The target was a nuclear transport factor 2 family protein from Micrococcales.

Target sequence: MTTTRTPEEVFAHHGQTLGGEDLEGIISDYADDAILIVQGKVYRGKDGARQVFIQLLSDVPQAQWELETVFADDVLYLGWKATGGGRKVENGVDTFIFADGMIRVQTVVYTVQPA

Starting nanobody, numbered sequentially along the chain: QVQLQESGGGLVQAGGSLRLSCAASERIRSLIVMGWFRQGPGKEREFAAAIIVKDDSTYYADSVKGRFTISRDNDKNTVYLQMNSLKPDDTAVYYCAASRILTNSGSLLRYFYAYWGQGTQVTVSS

A model of the two together, with the target as the first chain:
């Protein structure tokens, strides 16, 4: 019996919780020792993830998202756009590395513009 | 906060037609994808149809393609599923669902819907 989620299952939950702005659900997918590098700045663990997503949800509240995904084993390349709160992102790019059914590493780059 | 309400289910003979409706709260206008899912007896919930609010592009499961048509009415904030040529195998609870996320992944399509209706029963008798 396996209870470990695949990368696709983790990302499916991540997308569902992000689209519903469920901050605790979003954070639950991050490993205790996760590393997030956002715009060149390092954030660590669940506390780091919380800070990142508080900022993102404030930048584009109640956003509509368009995602393009490419999975390769435990790696995900994510291209994304978002529009919300009179602002937009047209150039979002993330890389995820998954381990043990969790997000272990994530890099993020995006620019917020007026919509 | 976002609420979806299905209607239009019922009993119909094989070969017949039904039209399902899904009324949405005012906030559903900020949504990007509307869809219909169904769950037959003893089966897992499965995707049936989706419509992209932005441009009305539509997608269908192979099992319903050519028989079902998804559409929407912006003025009434309502999504419809026209079901023609119904078969007993179409018997299911039909759920309206909505997402703020559009994805290029077919395998992820059914998982990004954050808002779900209560469901409406469709029963197709032989």
């Amino acid at each position: 019996m396996t209870t470990t989620r695949t990368p696709e299952e983790v990302f499916a939950h991540h997308g569902q919780t992000l689209g519903g702005e469920d901050l605790e659900g979003i954070i639950s997918d991050y490993a205790d020792d996760a590393i997030l590098i956002v715009q060149g700045k390092v954030y660590r663990g669940k506390d780091g993830a919380r800070q990142v997503f508080i900022q993102l949800l404030s930048d584009v509240p109640q956003a509509q998202w368009e995602l393009e995904t490419v999975f390769a084993d435990d790696v995900l390349y994510l291209g994304w756009k978002a529009t919300g709160g009179g602002r937009k992102v047209e150039n979002g790019v993330d890389t995820f590395i998954f381990a043990d059914g969790m997000i272990r590493v994530q890099t993020v780059v995006y620019t917020v513009q007026p919509a | 906060q976002v609420q979806l309400q299905e209607s239009g289910g019922g009993l119909v003979q094989a070969g017949g037609s039904l039209r399902l409706s899904c009324a949405a709260s005012e906030r559903i206008r900020s949504l990007i994808v509307m869809g219909w899912f169904r769950q037959g007896p003893g089966k897992e919930r499965e995707f049936a149809a989706a419509i992209i609010v932005k441009d009305d592009s539509t997608y269908y499961a192979d099992s319903v393609k050519g028989r079902f048509t998804i559409s929407r009415d912006n003025d009434k904030n309502t999504v419809y599923l026209q079901m023609n040529s119904l078969k007993p195998d179409d018997t299911a609870v039909y759920y309206c669902a909505a997402s703020r996320i559009l994805t290029n992944s077919g395998s992820l399509l059914r998982y990004f819907y954050a808002y779900w209706g209560q469901g409406t029963q469709v029963t197709v008798s032989s």

All structures and effects on binding described here were computed predictions, plausible but not measured.

## Positions 29, 108 and 112

The mutant carrying p.Arg29Asp, p.Leu108Ser and p.Phe112Leu was predicted to bind less tightly than the starting nanobody, which remained the current lead. In CDR3, Leu108 and Phe112 had covered Phe11 and Ala12 of a target helix, while Arg29 in CDR1 only grazed target Gln64. The mutant could not be placed reliably, perhaps because the smaller CDR3 side chains buried less nonpolar surface.

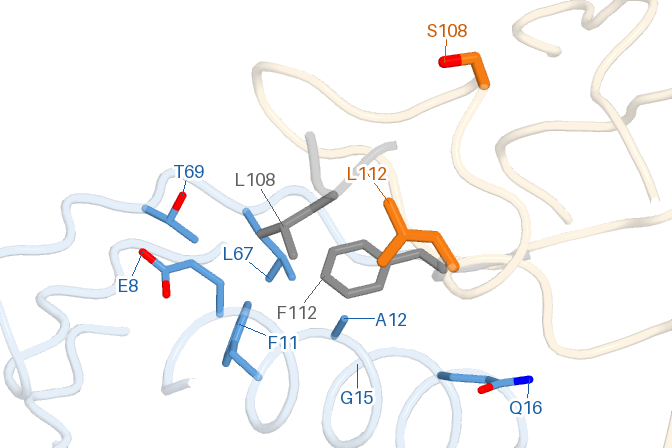
The mutations p.Phe112Leu and p.Leu108Ser near target Phe11, Ala12 and Leu67, with old side chains gray, new ones orange and target residues blue. Here and below, any dashes link polar atoms that lie close in one sampled model; the text goes by what most predictions agree on, which may be fewer bonds.

## Positions 32 and 112

Given p.Ile32Pro and p.Phe112Leu, the binder was expected to bind worse. Its Ile32 had rested against target Gln64, and its Phe112 had bridged the target helix and strand residue Leu67. No dependable binding mode emerged. Suspicion fell again on the lost aromatic ring, although proline could also have distorted CDR1.

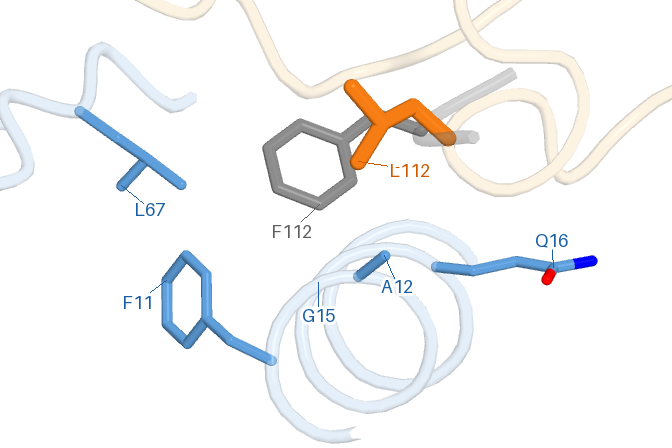
The mutation p.Phe112Leu beside target Phe11, Ala12, Gly15 and Leu67.

## Positions 29 and 115

With p.Arg29Ile and p.Tyr115His, predicted binding worsened. Binder Arg29 had only brushed target Gln64, and Tyr115 had done the same at target Gly19 and Gly20. Such slight contacts did not explain why the mutant's placement became uncertain.

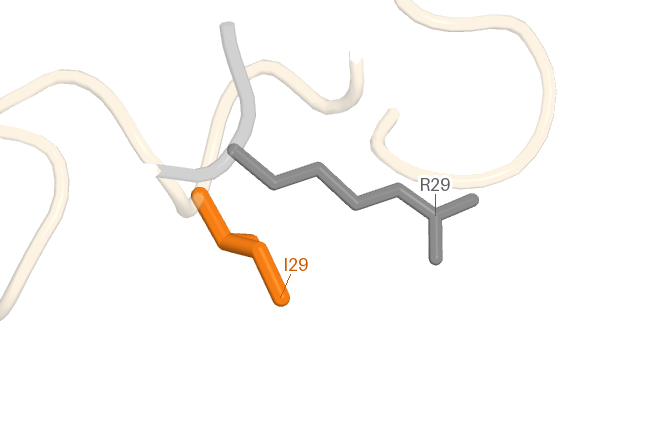
The mutation p.Arg29Ile, with no target residue near enough to draw.

## Positions 101 and 114

Once p.Ile101Lys and p.Ala114Gln were made, the binder was computed to bind far worse. Its Ile101 had nestled between target Gly15 and Gly19 on the helix and Trp65 and Leu67 on the strand, whereas its Ala114 made only marginal contact. No convincing complex formed, plausibly because lysine brought a charge into a nonpolar site.

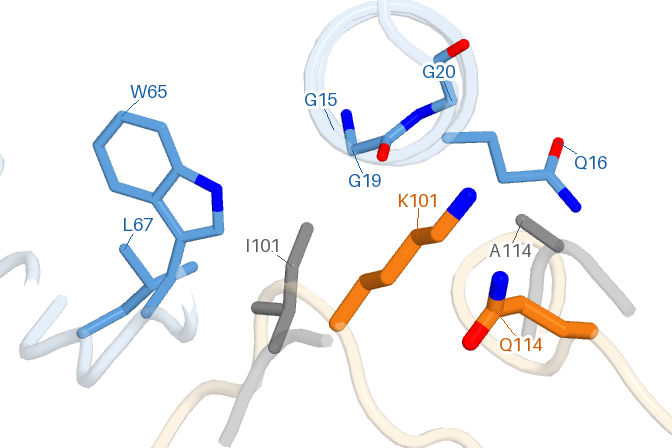
The mutations p.Ile101Lys and p.Ala114Gln among target Gly15, Gln16, Gly19, Trp65 and Leu67.

## Positions 102 and 104

In the model, p.Leu102His and p.Asn104Ser appeared to leave binding about the same, and neither was kept. Binder His102 lost leucine's packing against target Glu66 but retained the backbone hydrogen bonds to Trp65 and Leu67. Binder Ser104 replaced asparagine's bonds to the target backbone at Leu67 and Thr69 with a hydrogen bond to Glu68. Position 102 probably tolerated the change because it bound mainly through its backbone.

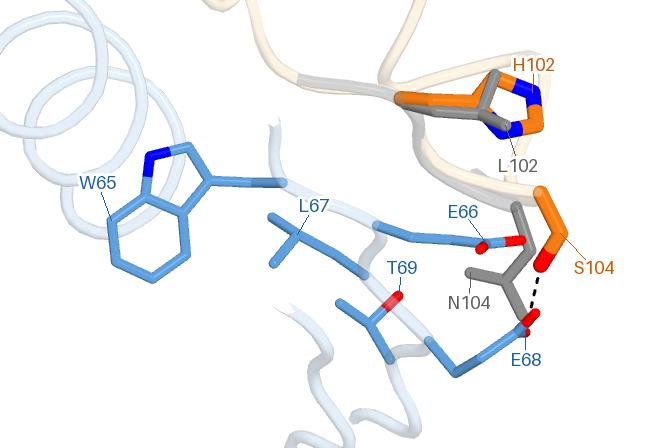
The mutations p.Leu102His and p.Asn104Ser along the target strand from Trp65 to Thr69.

## Positions 101 and 103

The p.Ile101Val and p.Thr103Asp mutant was predicted to bind more tightly and became the current lead. Binder Val101 gave up the helix glycines but stayed against target Trp65 and Leu67, while Asp103 merely skimmed the strand. Hydrogen bonding to target Thr69 passed from binder Asn104 to Ser105. The smaller valine may have let the loop settle differently, but neither mutation was tested alone.

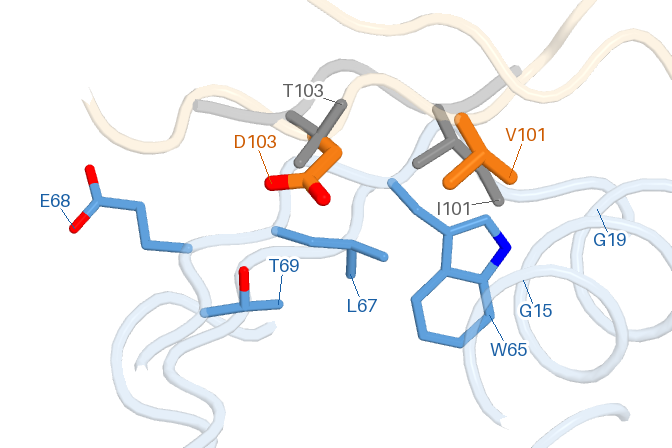
The mutations p.Ile101Val and p.Thr103Asp near target Trp65, Leu67 and Thr69.

## Positions 31, 105 and 115

Given p.Leu31Gly, p.Ser105Leu and p.Tyr115Arg, the binder was expected to bind far worse. In the current lead, Leu31, Ser105 and Tyr115 had hydrogen-bonded to target Gln64, Thr69 and Gly19, respectively, with Leu31 using its backbone. The mutant found no reliable position. Losing the serine hydroxyl or loosening CDR1 with glycine could have contributed, as could the new arginine.

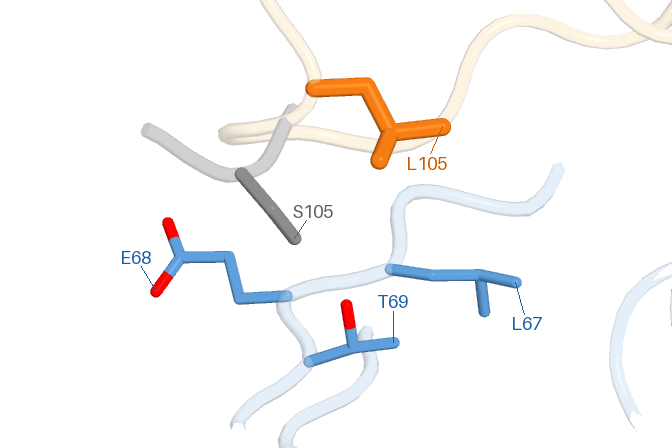
The mutation p.Ser105Leu, laid onto the earlier design's pose, beside target Leu67, Glu68 and Thr69.

## Positions 32 and 100

With p.Ile32Tyr and p.Arg100Phe, modelled binding worsened sharply. Binder Ile32 had lain against target Gln64 and Trp65. Binder Arg100 had lain along target Gln62 and Ala63, pairing its backbone with that of Trp65. The mutant's orientation was uncertain, and rigid rings may have fitted poorly so near the strand.

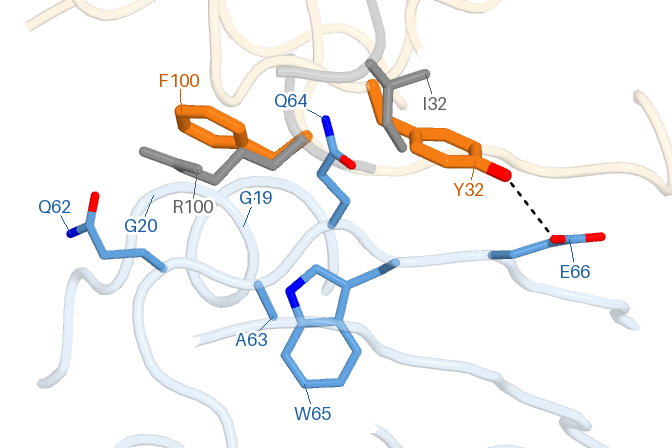
The mutations p.Arg100Phe and p.Ile32Tyr near target Gln62, Ala63, Gln64 and Trp65.

## Position 32

When p.Ile32Gln was made alone, the binder was computed to bind better, and the mutation was kept. Gln32 still leaned on target Gln64 and added a hydrogen bond to the backbone of Trp65. Its flexible amide apparently satisfied a polar group on the strand, which isoleucine could not do.

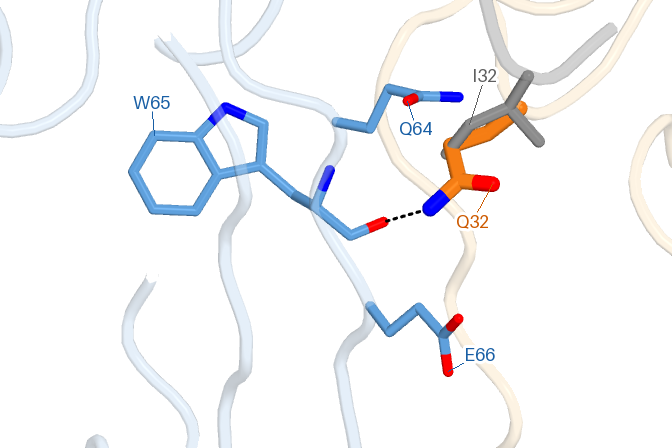
The mutation p.Ile32Gln beside target Gln64, Trp65 and Glu66.

## Positions 105, 106 and 111

In the model, p.Ser105Asp, p.Gly106Phe and p.Tyr111Asp appeared to make a better binder, and all were carried forward. Where Gly106 had made no lasting contact, Phe106 lay against target Glu8, Phe11, Ala12 and Phe71. Binder Asp105 lost the bonds to target Thr69, and Asp111 only brushed target Ala12, where tyrosine had packed. Binder Asn104 also released the strand, and Phe112 left target Phe11. Burial of the new ring plausibly outweighed these losses, though its share was not isolated.

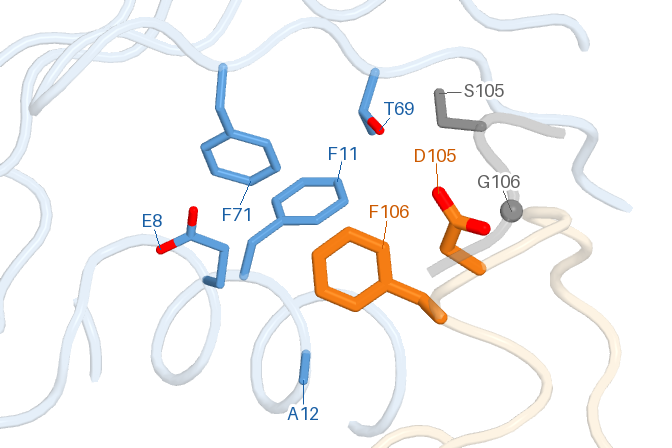
The mutations p.Gly106Phe and p.Ser105Asp near target Glu8, Phe11, Ala12, Thr69 and Phe71, with the old binder laid onto the new pose.

## Positions 104 and 110

The p.Asn104Arg and p.Arg110Ala mutant was predicted to bind more tightly than the current lead and replaced it. Neither position touched the target consistently, before or after. The backbone of binder Asp111 gained a hydrogen bond to target Gln16, suggesting an indirect adjustment of the loop, but the mutated residues offered no direct explanation.

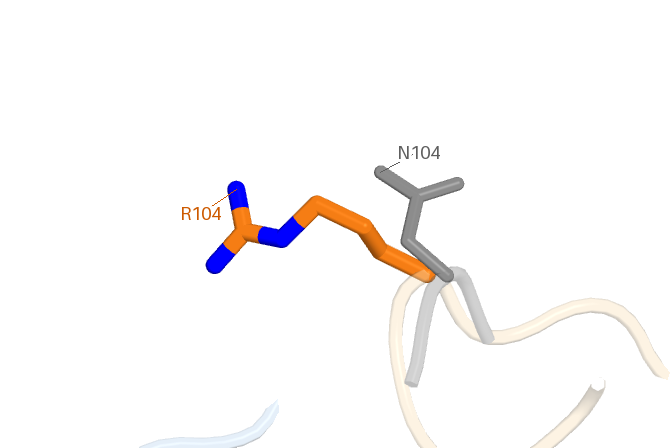
The mutation p.Asn104Arg, with no target residue close enough to show.

## Positions 29 and 100

Given p.Arg29Tyr and p.Arg100Thr, the binder was expected to bind worse. Its Tyr29 lay against target Gln62, giving up a backbone hydrogen bond to Gln64. Its Thr100 kept the backbone pairing with target Trp65 and bonded to Gly19, but lost arginine's hydrogen bond to Gln62 and packing along Gln62 and Ala63. The new contacts apparently did not repay the losses.

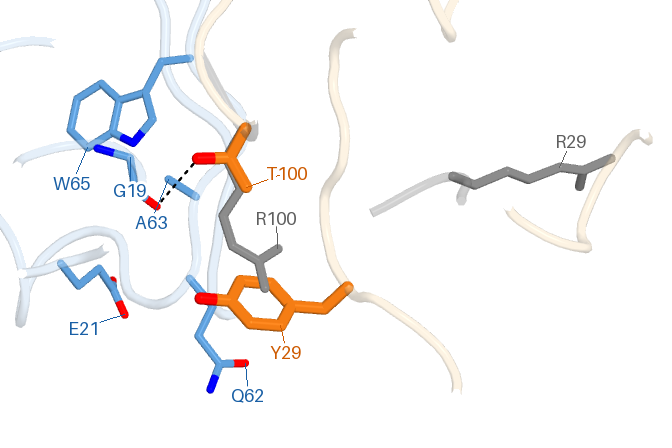
The mutations p.Arg100Thr and p.Arg29Tyr near target Gly19, Gln62, Ala63 and Trp65.

## Position 111

With p.Asp111Glu, predicted binding held about level, and the current lead kept aspartate. Both residues bonded to target Gln16 through their backbone, which probably explained why the extra methylene mattered little.

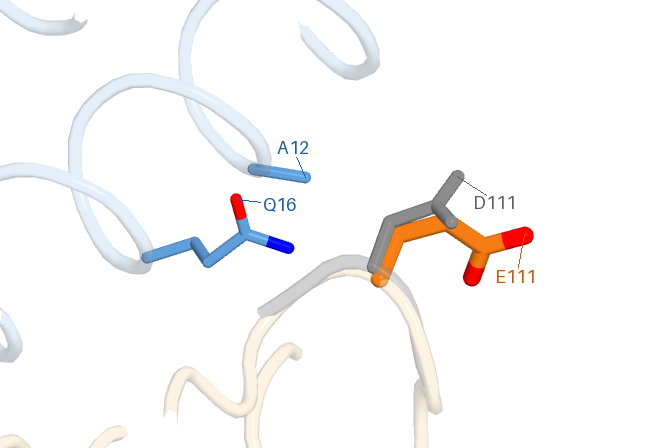
The mutation p.Asp111Glu beside target Ala12 and Gln16.

## Positions 101 and 112

Once p.Val101Leu and p.Phe112Tyr were made, the binder was computed to bind far worse. Its Leu101 kept target Trp65 and Leu67 and also reached Gly15, Leu18 and Gly19, while its Tyr112 still covered target Ala12 and Gly15. These contacts did not explain the decline. Crowding by leucine or burial of the tyrosine hydroxyl remained possible causes.

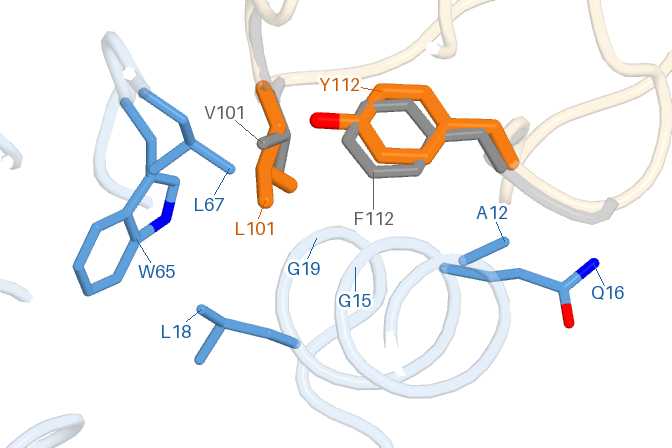
The mutations p.Val101Leu and p.Phe112Tyr among target Ala12, Gly15, Leu18, Trp65 and Leu67.

## Positions 106 and 113

In the model, p.Phe106Tyr and p.Tyr113Gln appeared to leave the binder far worse at binding. Its Tyr106 no longer held the patch around target Phe11 and Phe71, whereas Gln113 preserved its backbone bond to target Gln16. Binder Arg104 gained a salt bridge to target Glu68 and backbone pairing with Leu67, but binder Gln32 and Asp111 lost contacts. The patch may have been unable to accommodate a hydroxyl, although an effect from position 113 could not be excluded.

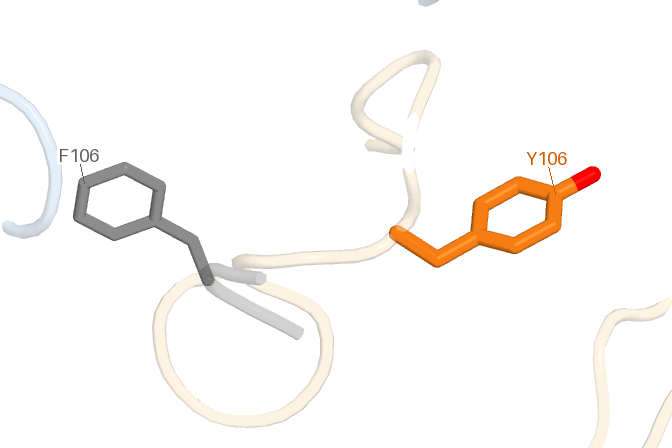
The mutation p.Phe106Tyr, with the old binder laid onto the new pose and no target residue near enough to draw.

## What the predictions favored

The best design was the lead established by p.Asn104Arg and p.Arg110Ala, which also carried p.Ile32Gln, p.Ile101Val, p.Thr103Asp, p.Ser105Asp, p.Gly106Phe and p.Tyr111Asp. It was predicted to bind far better than the starting nanobody, through a confidently modelled interface.

Final sequence: QVQLQESGGGLVQAGGSLRLSCAASERIRSLQVMGWFRQGPGKEREFAAAIIVKDDSTYYADSVKGRFTISRDNDKNTVYLQMNSLKPDDTAVYYCAASRVLDRDFSLLADFYAYWGQGTQVTVSS

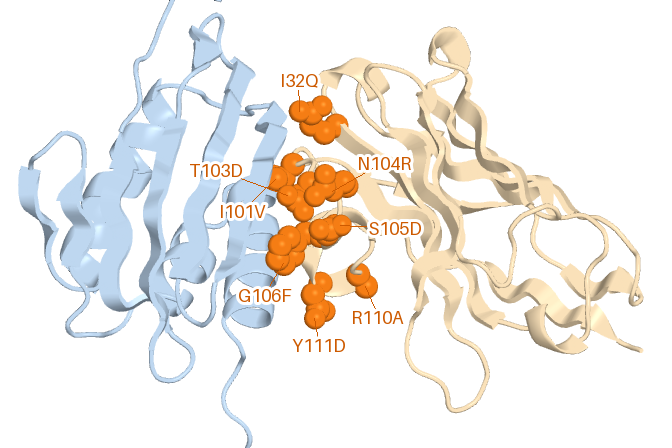
The whole final complex, with the target pale blue, the binder pale orange and side chains differing from the start as orange spheres.

Along the target strand, the predictions favored backbone pairing from binder positions 100 and 102 to Trp65 and Leu67, with a compact nonpolar side chain such as valine at 101. Flexible polar side chains supported this pairing: binder Gln32 bonded to the backbone of target Trp65, Arg100 reached target Gln62, and Lys54 formed a salt bridge with target Glu66.

Along the helix, they favored phenylalanine at binder position 106, against target Phe11 and nearby Phe71, and at 112, over target Ala12 and Gly15. The binder backbone at 111 and 113 held target Gln16, and binder Tyr115 bonded to the backbone of target Gly19.

The changes to avoid, all inferred from combined mutations, were lysine or leucine at 101, tyrosine at 106 or 112, leucine at 112, proline or tyrosine at 32, and replacement of Arg29, Arg100 or Tyr115.